# Side-chain changes in a nanobody designed against a chemotaxis protein

The target, a chemotaxis protein from Alphaproteobacteria: MILPERVLTFTLGGEGFAIDAQCVREILEVPAITRVPGAPPFADGLVNVRGAIVPLADLSVAFDLERTCPDHEDTRVIVIETLVADEPATIGILAEKVNNVIAMDGVTVEAAPPVGMKWRSDFITGIARRDGRFVILPDLARILAEHLAQSAHA

The starting nanobody: EVQLVESGGGLVQPGGSLRLSCAASGRNFSTMNMAWFRQAPGQEREFVAGINGITGKTLYADSVRGRFTNSRDNSKNTLYLQMNSLRAEDTAVYYCAARKYYHASISTDPSDYDYWGQGTLVTVSS

The site centred on the target's R25–L28 strand and the adjoining V24 and E29. It also took in strand residues R6, L8, R76 and V98–V101, helical A21 and loop residue R50. Numbering is sequential along each chain, not by an antibody convention.

All structures and effects reported here were computed, not measured. Each design was made from, and compared with, the best so far, called the incumbent. Changed residues always belong to the binder.

## 1. Y101N+Y102I+H103Y

In CDR3, Y101 lay against target L28 and hydrogen-bonded to E29. Y102 covered target V24–I27, pairing backbones with I27, and H103 rested on E26. Against the target, this variant was predicted to perform far worse than the starting incumbent. It could not be placed reliably. Replacing adjacent rings together probably disrupted the loop's fit along the strand.

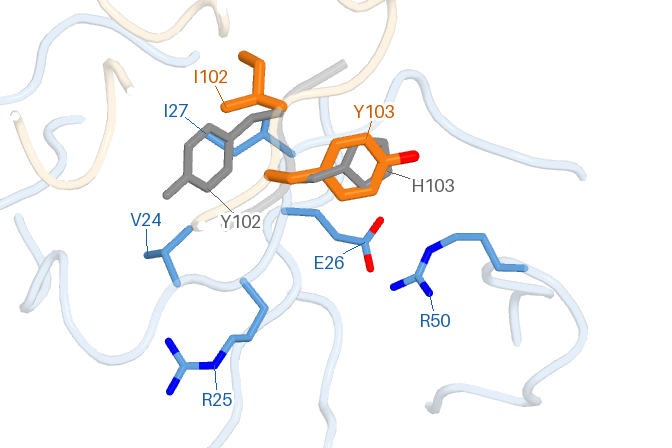
H103Y and Y102I near target V24–I27 and R50, with old side chains gray, new ones orange and target residues blue. Each close-up shows one of several predicted models, with close polar atoms joined by dashes; a bond that most other predictions lack is treated as absent in the text.

## 2. R27N+S30H+Y101R

In CDR1, R27 formed salt bridges with target E73 and D74, and S30 hydrogen-bonded to the backbone of target N99. Y101 touched target L28 and E29. The changes appeared to have little effect on predicted binding, and the incumbent stayed. N27 lost contact and H30 only grazed target N100, but R101 paired with target E29 and H103 hydrogen-bonded to target E26. Gains may have offset losses.

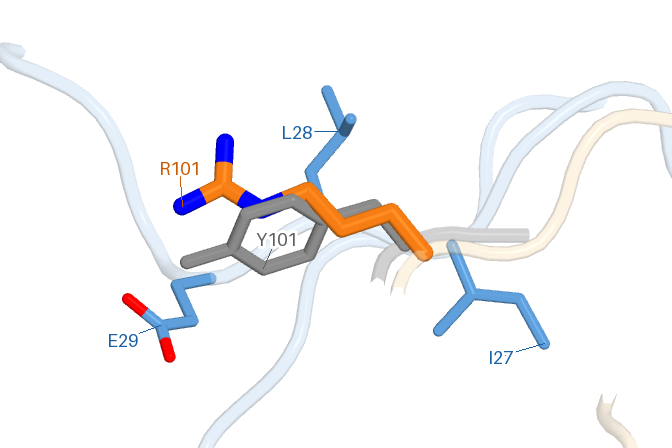
Y101R beside target I27, L28 and E29.

## 3. Y101I+A104V

Y101 again met target L28 and E29, while A104, also in CDR3, lay against target R25 and paired with its backbone. With these changes, the predicted association seemed to improve, giving a new incumbent. I101 retained only the L28 contact, and V104 kept alanine's interactions. Both new residues are β-branched and favor extended backbones, which may suit a loop running alongside a strand, though neither was tested alone.

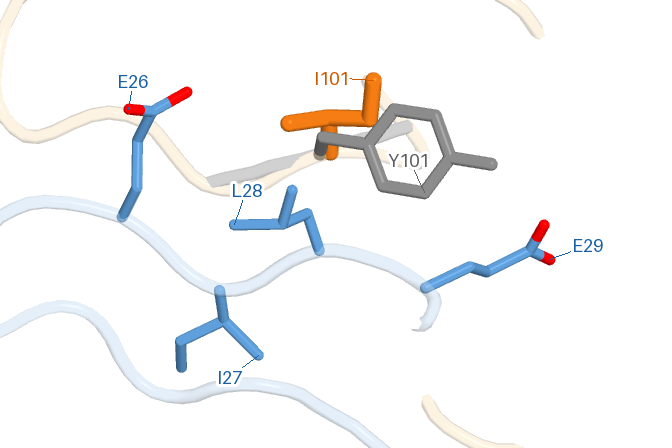
Y101I beside target E26–E29.

## 4. G56M+V104G

G56 in CDR2 brushed target R6, and V104 met both the side chain and backbone of target R25. The binder bearing these changes was expected to stick less well than the incumbent. M56 added no real contact, and I54 lost its backbone hydrogen bond to target R6. G104 kept the backbone pairing but lost the packing, and glycine's flexibility may also have loosened the loop.

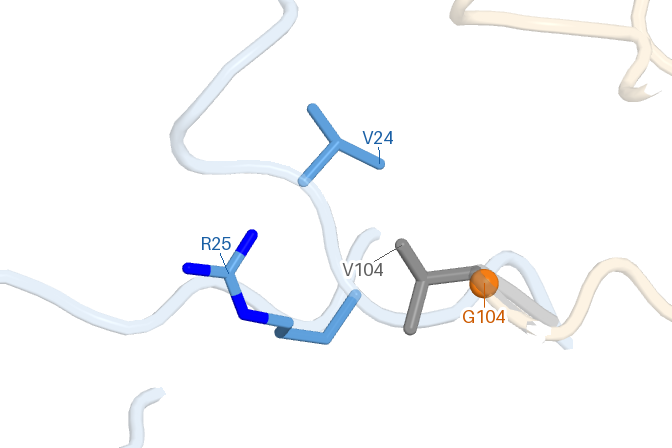
V104G beside target V24 and R25.

## 5. I54M+Y102H

I54 in CDR2 touched target A21, V24 and V101 and bonded to R6 through the backbone, while Y102 spanned target V24–I27. This variant performed far worse than the incumbent in the prediction. M54 reached further, to target L8 and I27, but without the R6 bond. H102 kept its backbone pairing yet no longer touched target V24 or R25, and R27 lost its bridge to target E73. The smaller, more polar ring may cover this strand poorly.

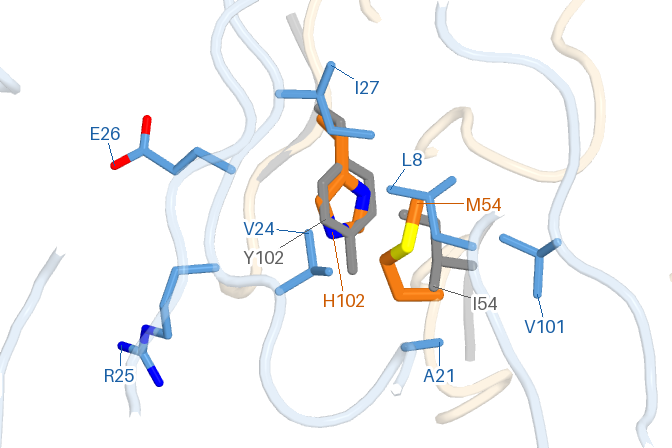
I54M and Y102H among target L8, A21, V24–I27 and V101.

## 6. Y102F+V104I

Y102 and V104 held the target strand, pairing with the backbones of I27 and R25 respectively. These conservative changes appeared to impair predicted binding. Both replacements kept the same contacts, which therefore do not explain the result. The missing hydroxyl or the extra bulk at 104 could be responsible.

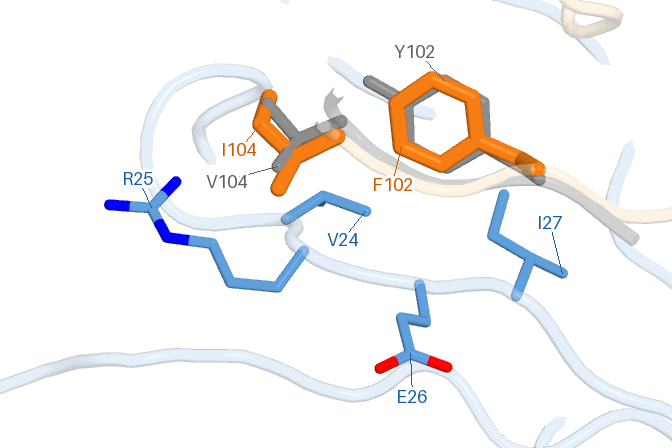
Y102F and V104I along target V24–I27.

## 7. T31L+K100R

T31 in CDR1 lightly touched target L8, I27, V98, N99 and V101, and K100 in CDR3 lay against target E29 in a salt bridge. With these changes, the modelled association seemed to deteriorate. L31 settled against target V98 and N100, while R100 kept the bridge without lysine's packing. S30 lost its hydrogen bond to target N99. These losses may have outweighed leucine's closer fit.

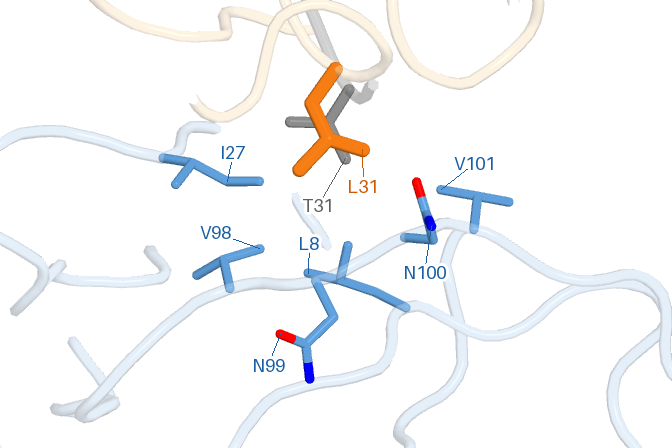
T31L near target L8, I27 and V98–V101.

## 8. G56S+Y102P

G56 sat at the fringe of target R6, whereas Y102 paired backbones with target I27. The resulting binder was predicted to stick far less well than the incumbent, and no dependable arrangement emerged. Proline has neither an aromatic ring nor a backbone NH, so it plausibly broke the strand pairing, although G56S may have contributed.

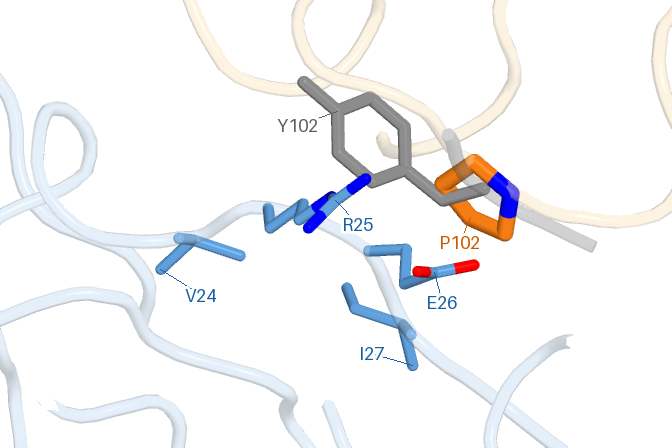
Y102P beside target V24–I27.

## 9. R27F+Y102F

R27 bridged to target E73 and D74, and Y102 lay along target V24–I27. Against the target, the variant's computed performance was worse than the incumbent's. F102 preserved tyrosine's contacts, but F27 found no lasting partner. N28 gained hydrogen bonds to the target backbone at V98 and N99, while S30 lost its bond to N99 and K100 its bridge to target E29. Binder R72 also approached target R6, so repulsion may have added to the cost.

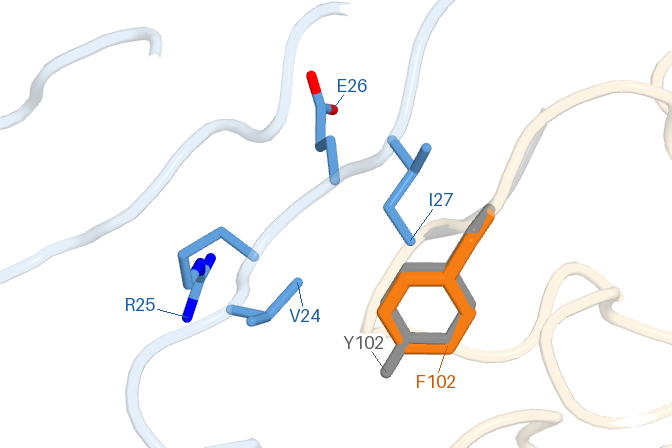
Y102F against target V24–I27.

## 10. T55A+Y102F

T55 in CDR2 made a backbone hydrogen bond to target R6, and Y102 covered target V24–I27. The pair appeared to weaken modelled binding. A55 merely skimmed R6, R27 lost its bridge to target E73, and S30 switched its bond from target N99 to V101. F102 again kept its contacts, but its recurrence in weaker designs suggested that the hydroxyl mattered.

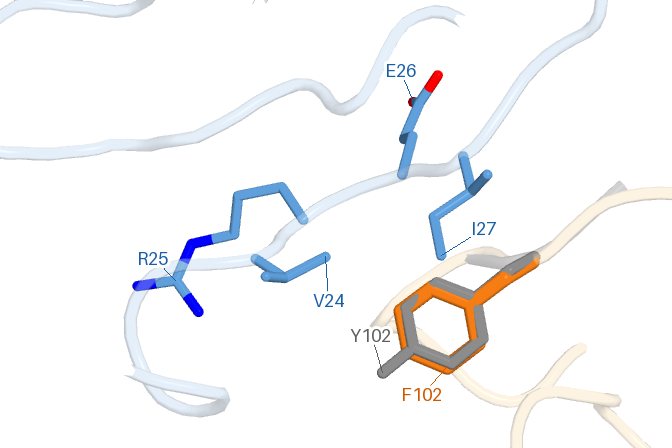
Y102F next to target V24–I27.

## 11. M32A+N52D+S105R

M32 in CDR1, N52 in CDR2 and S105 in CDR3 had no consistent contact with the target. With these changes, the computed association seemed to improve, and the design became the incumbent. The new residues also stayed clear of the target. Elsewhere, H103 gained a hydrogen bond to target R50, and N28 one to the backbone of target N99. However, R27 lost its bridges to target E73 and D74 and neared the like-charged R76, while K100 lost its bridge to target E29. The benefit was probably indirect, perhaps through loop shape.

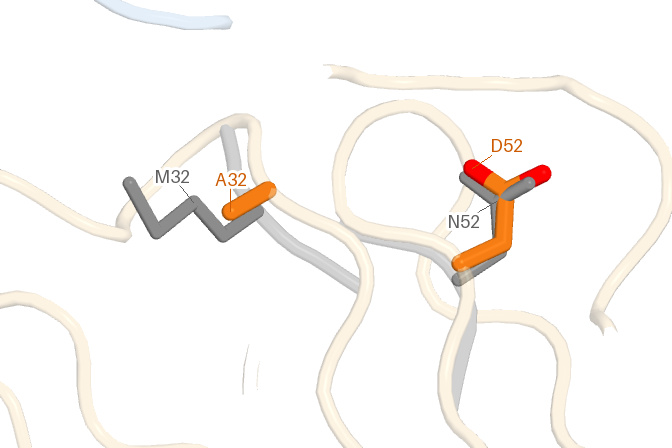
M32A and N52D, with no target residue close enough to be drawn.

## 12. G53N+Y102V

G53 in CDR2 just reached target V101, and Y102 stretched across target V24–I27. This binder was expected to stick far less well than the incumbent, and its position on the target was uncertain. Valine favors strands but probably cannot cover the surface that tyrosine did. A side chain at 53 may also have crowded CDR2.

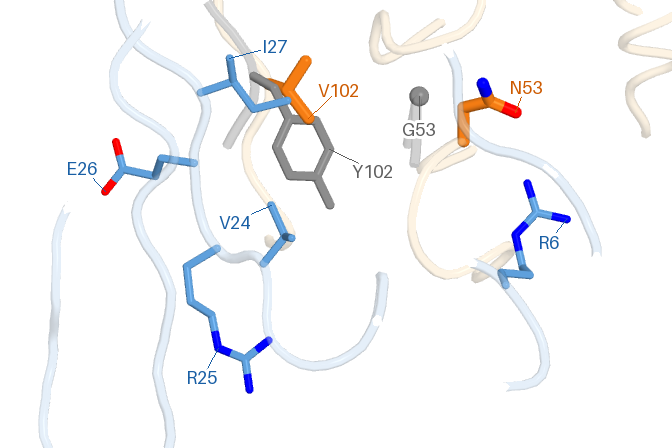
Y102V and G53N near target R6 and V24–I27.

## 13. Y102F+V104T

Y102 lay across target V24–I27, and V104 rested against target R25. The variant was predicted to perform far worse than the incumbent, with no trustworthy complex. Threonine resembles valine in shape but replaces a methyl with a hydroxyl. Since earlier F102 designs had still docked, polarity at 104 may have been costly, although the incumbent had also changed since then.

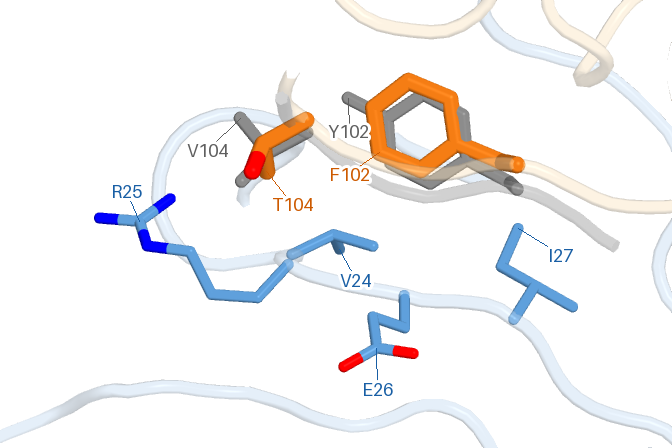
Y102F and V104T beside target V24–I27.

## 14. T31I+I54F+Y102N

T31 contacted target N100, I54 sat against target A21 and V101, and Y102 lined the target strand. These changes appeared to impair predicted binding severely, leaving no credible docking position. Asparagine removed the broad ring at 102, and phenylalanine may have been too bulky at 54. The individual effects could not be separated.

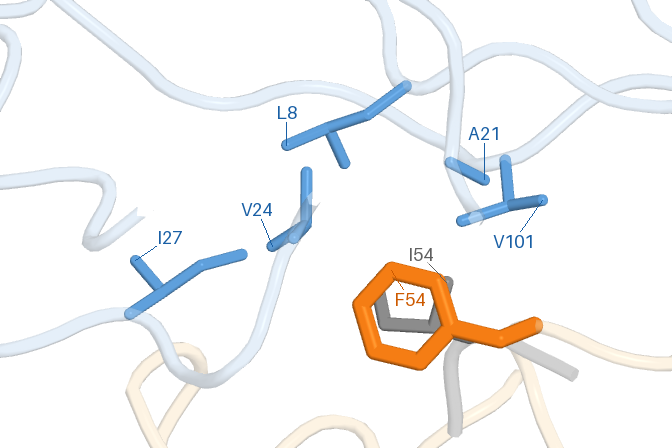
I54F among target L8, A21, V24, I27 and V101.

## 15. R27L+K100D

In this incumbent, R27 bridged to target E29 while lying near R76, and K100 grazed target E29. With both positive charges removed, the predicted association seemed to deteriorate. Neither replacement held a contact, and T31 moved from target N100 to I27. Relief from R76 and a new bond between H103 and target E26 did not compensate, perhaps because the acidic E29 had lost its partner and gained a nearby aspartate.

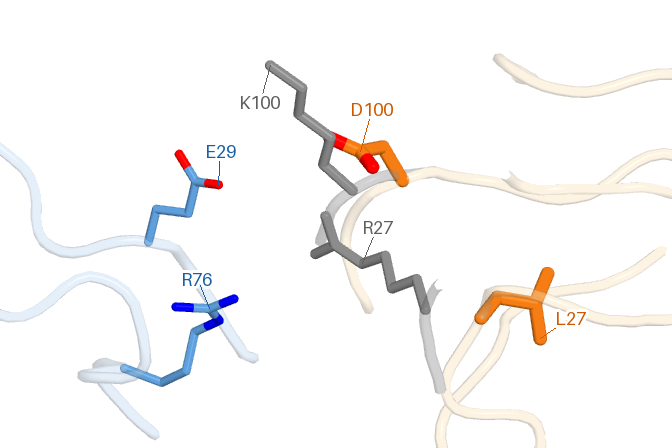
R27L and K100D near target E29 and R76.

## 16. N28L+S30Y+T31S

In CDR1, N28 hydrogen-bonded to the backbone of target N99, S30 brushed target N99 and N100, and T31 touched target N100. The changed binder was expected to stick about as well as the incumbent, which was retained. L28 lost contact and S31 made only glancing ones, but Y30 lay against target N100 and V101. F29 reached target I27, and R27 left target R76 and regained D74. CDR1 apparently had alternative arrangements of similar merit.

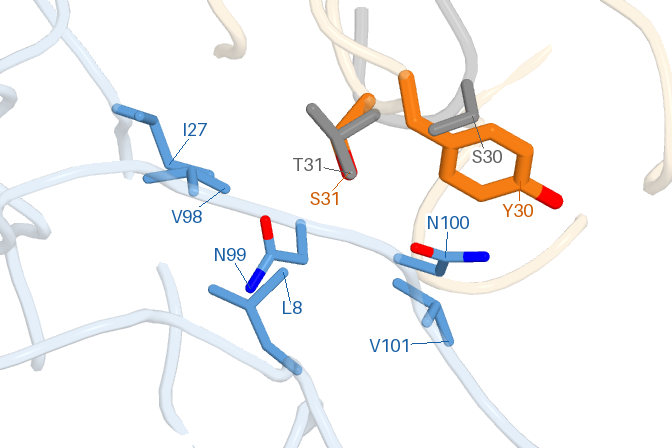
T31S and S30Y near target L8, I27 and V98–V101.

## 17. G53I+V104F

G53 lay at the edge of target V101, and V104 fitted against target R25, paired with its backbone. In the modelling, this variant performed far worse than the incumbent and had no well-defined placement. Both changes added considerable bulk, which may have kept the loops from approaching the target closely.

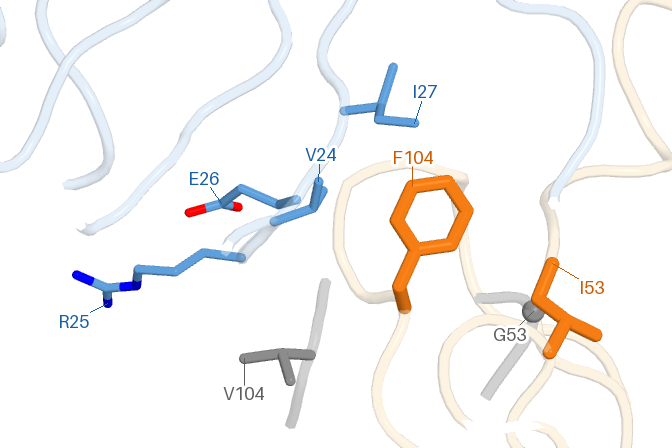
V104F and G53I near target V24–I27.

## 18. T31L+S111N

T31 rested on target N100, while S111 in CDR3 had no regular target contact. The changes appeared to improve predicted binding, producing a new incumbent. L31 lay against target V101, and N111 remained out of contact. F29 gained target I27 and V98, and I101 gained target E26. In exchange, N28 lost its bond to target N99, I54 left target A21, and Y102 left target R25. Better hydrophobic packing by CDR1 is a plausible reason. However, T31L had also featured in the weaker design 7, so any benefit probably depended on the surrounding sequence.

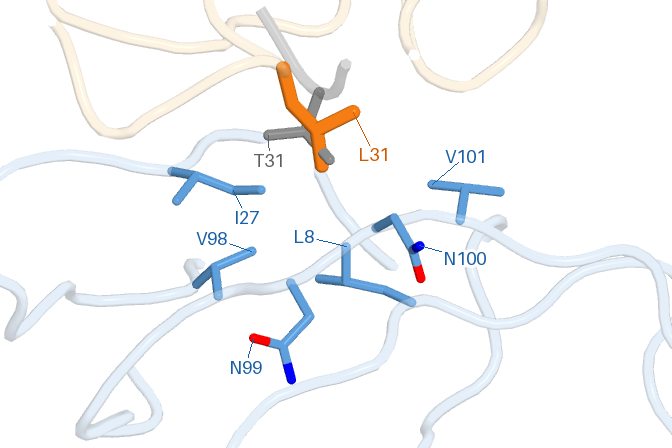
T31L beside target L8, I27 and V98–V101.

## What the predictions favor

Design 18 was the best overall, carrying Y101I+A104V, M32A+N52D+S105R and T31L+S111N. Its interface was modelled with confidence, and its predicted binding was far better than the starting nanobody's.

The final sequence: EVQLVESGGGLVQPGGSLRLSCAASGRNFSLANMAWFRQAPGQEREFVAGIDGITGKTLYADSVRGRFTNSRDNSKNTLYLQMNSLRAEDTAVYYCAARKIYHVRISTDPNDYDYWGQGTLVTVSS

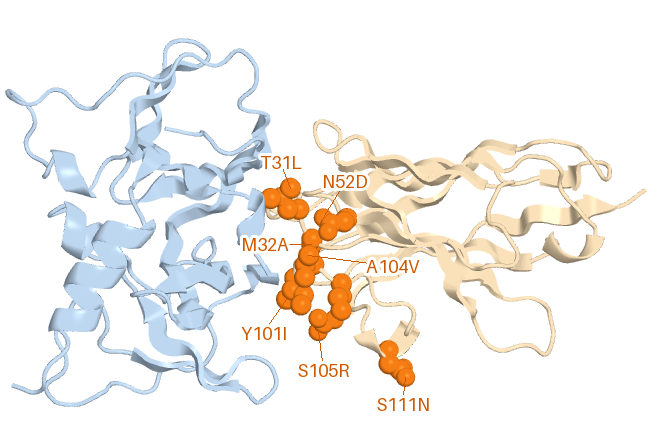
The final complex, with the target pale blue, the binder pale orange and side chains that differ from the start as orange spheres.

The predictions favor a CDR3 that pairs with the target backbone at R25 and I27. Binder position 102 appears to need tyrosine, since every design replacing it fared worse, though always alongside other changes. Position 104 suits a compact nonpolar residue, with valine preferred. Isoleucine at 101 fits against target E26 and L28, and H103 lies on target E26 while hydrogen-bonding to R50.

Beside this strand, the predictions favor hydrophobic cover of target I27, V98 and V101, supplied by binder F29, L31 and I54, with I54 also bonding to R6 through the backbone. Peripheral salt bridges seem less important, as some were lost in an improved design.

The changes to avoid, all inferred from combinations, are replacing Y102 or I54, adding side chains at binder G53 or G56, placing glycine, a polar residue or extra bulk at 104, and exchanging positive charge near target E29 for negative.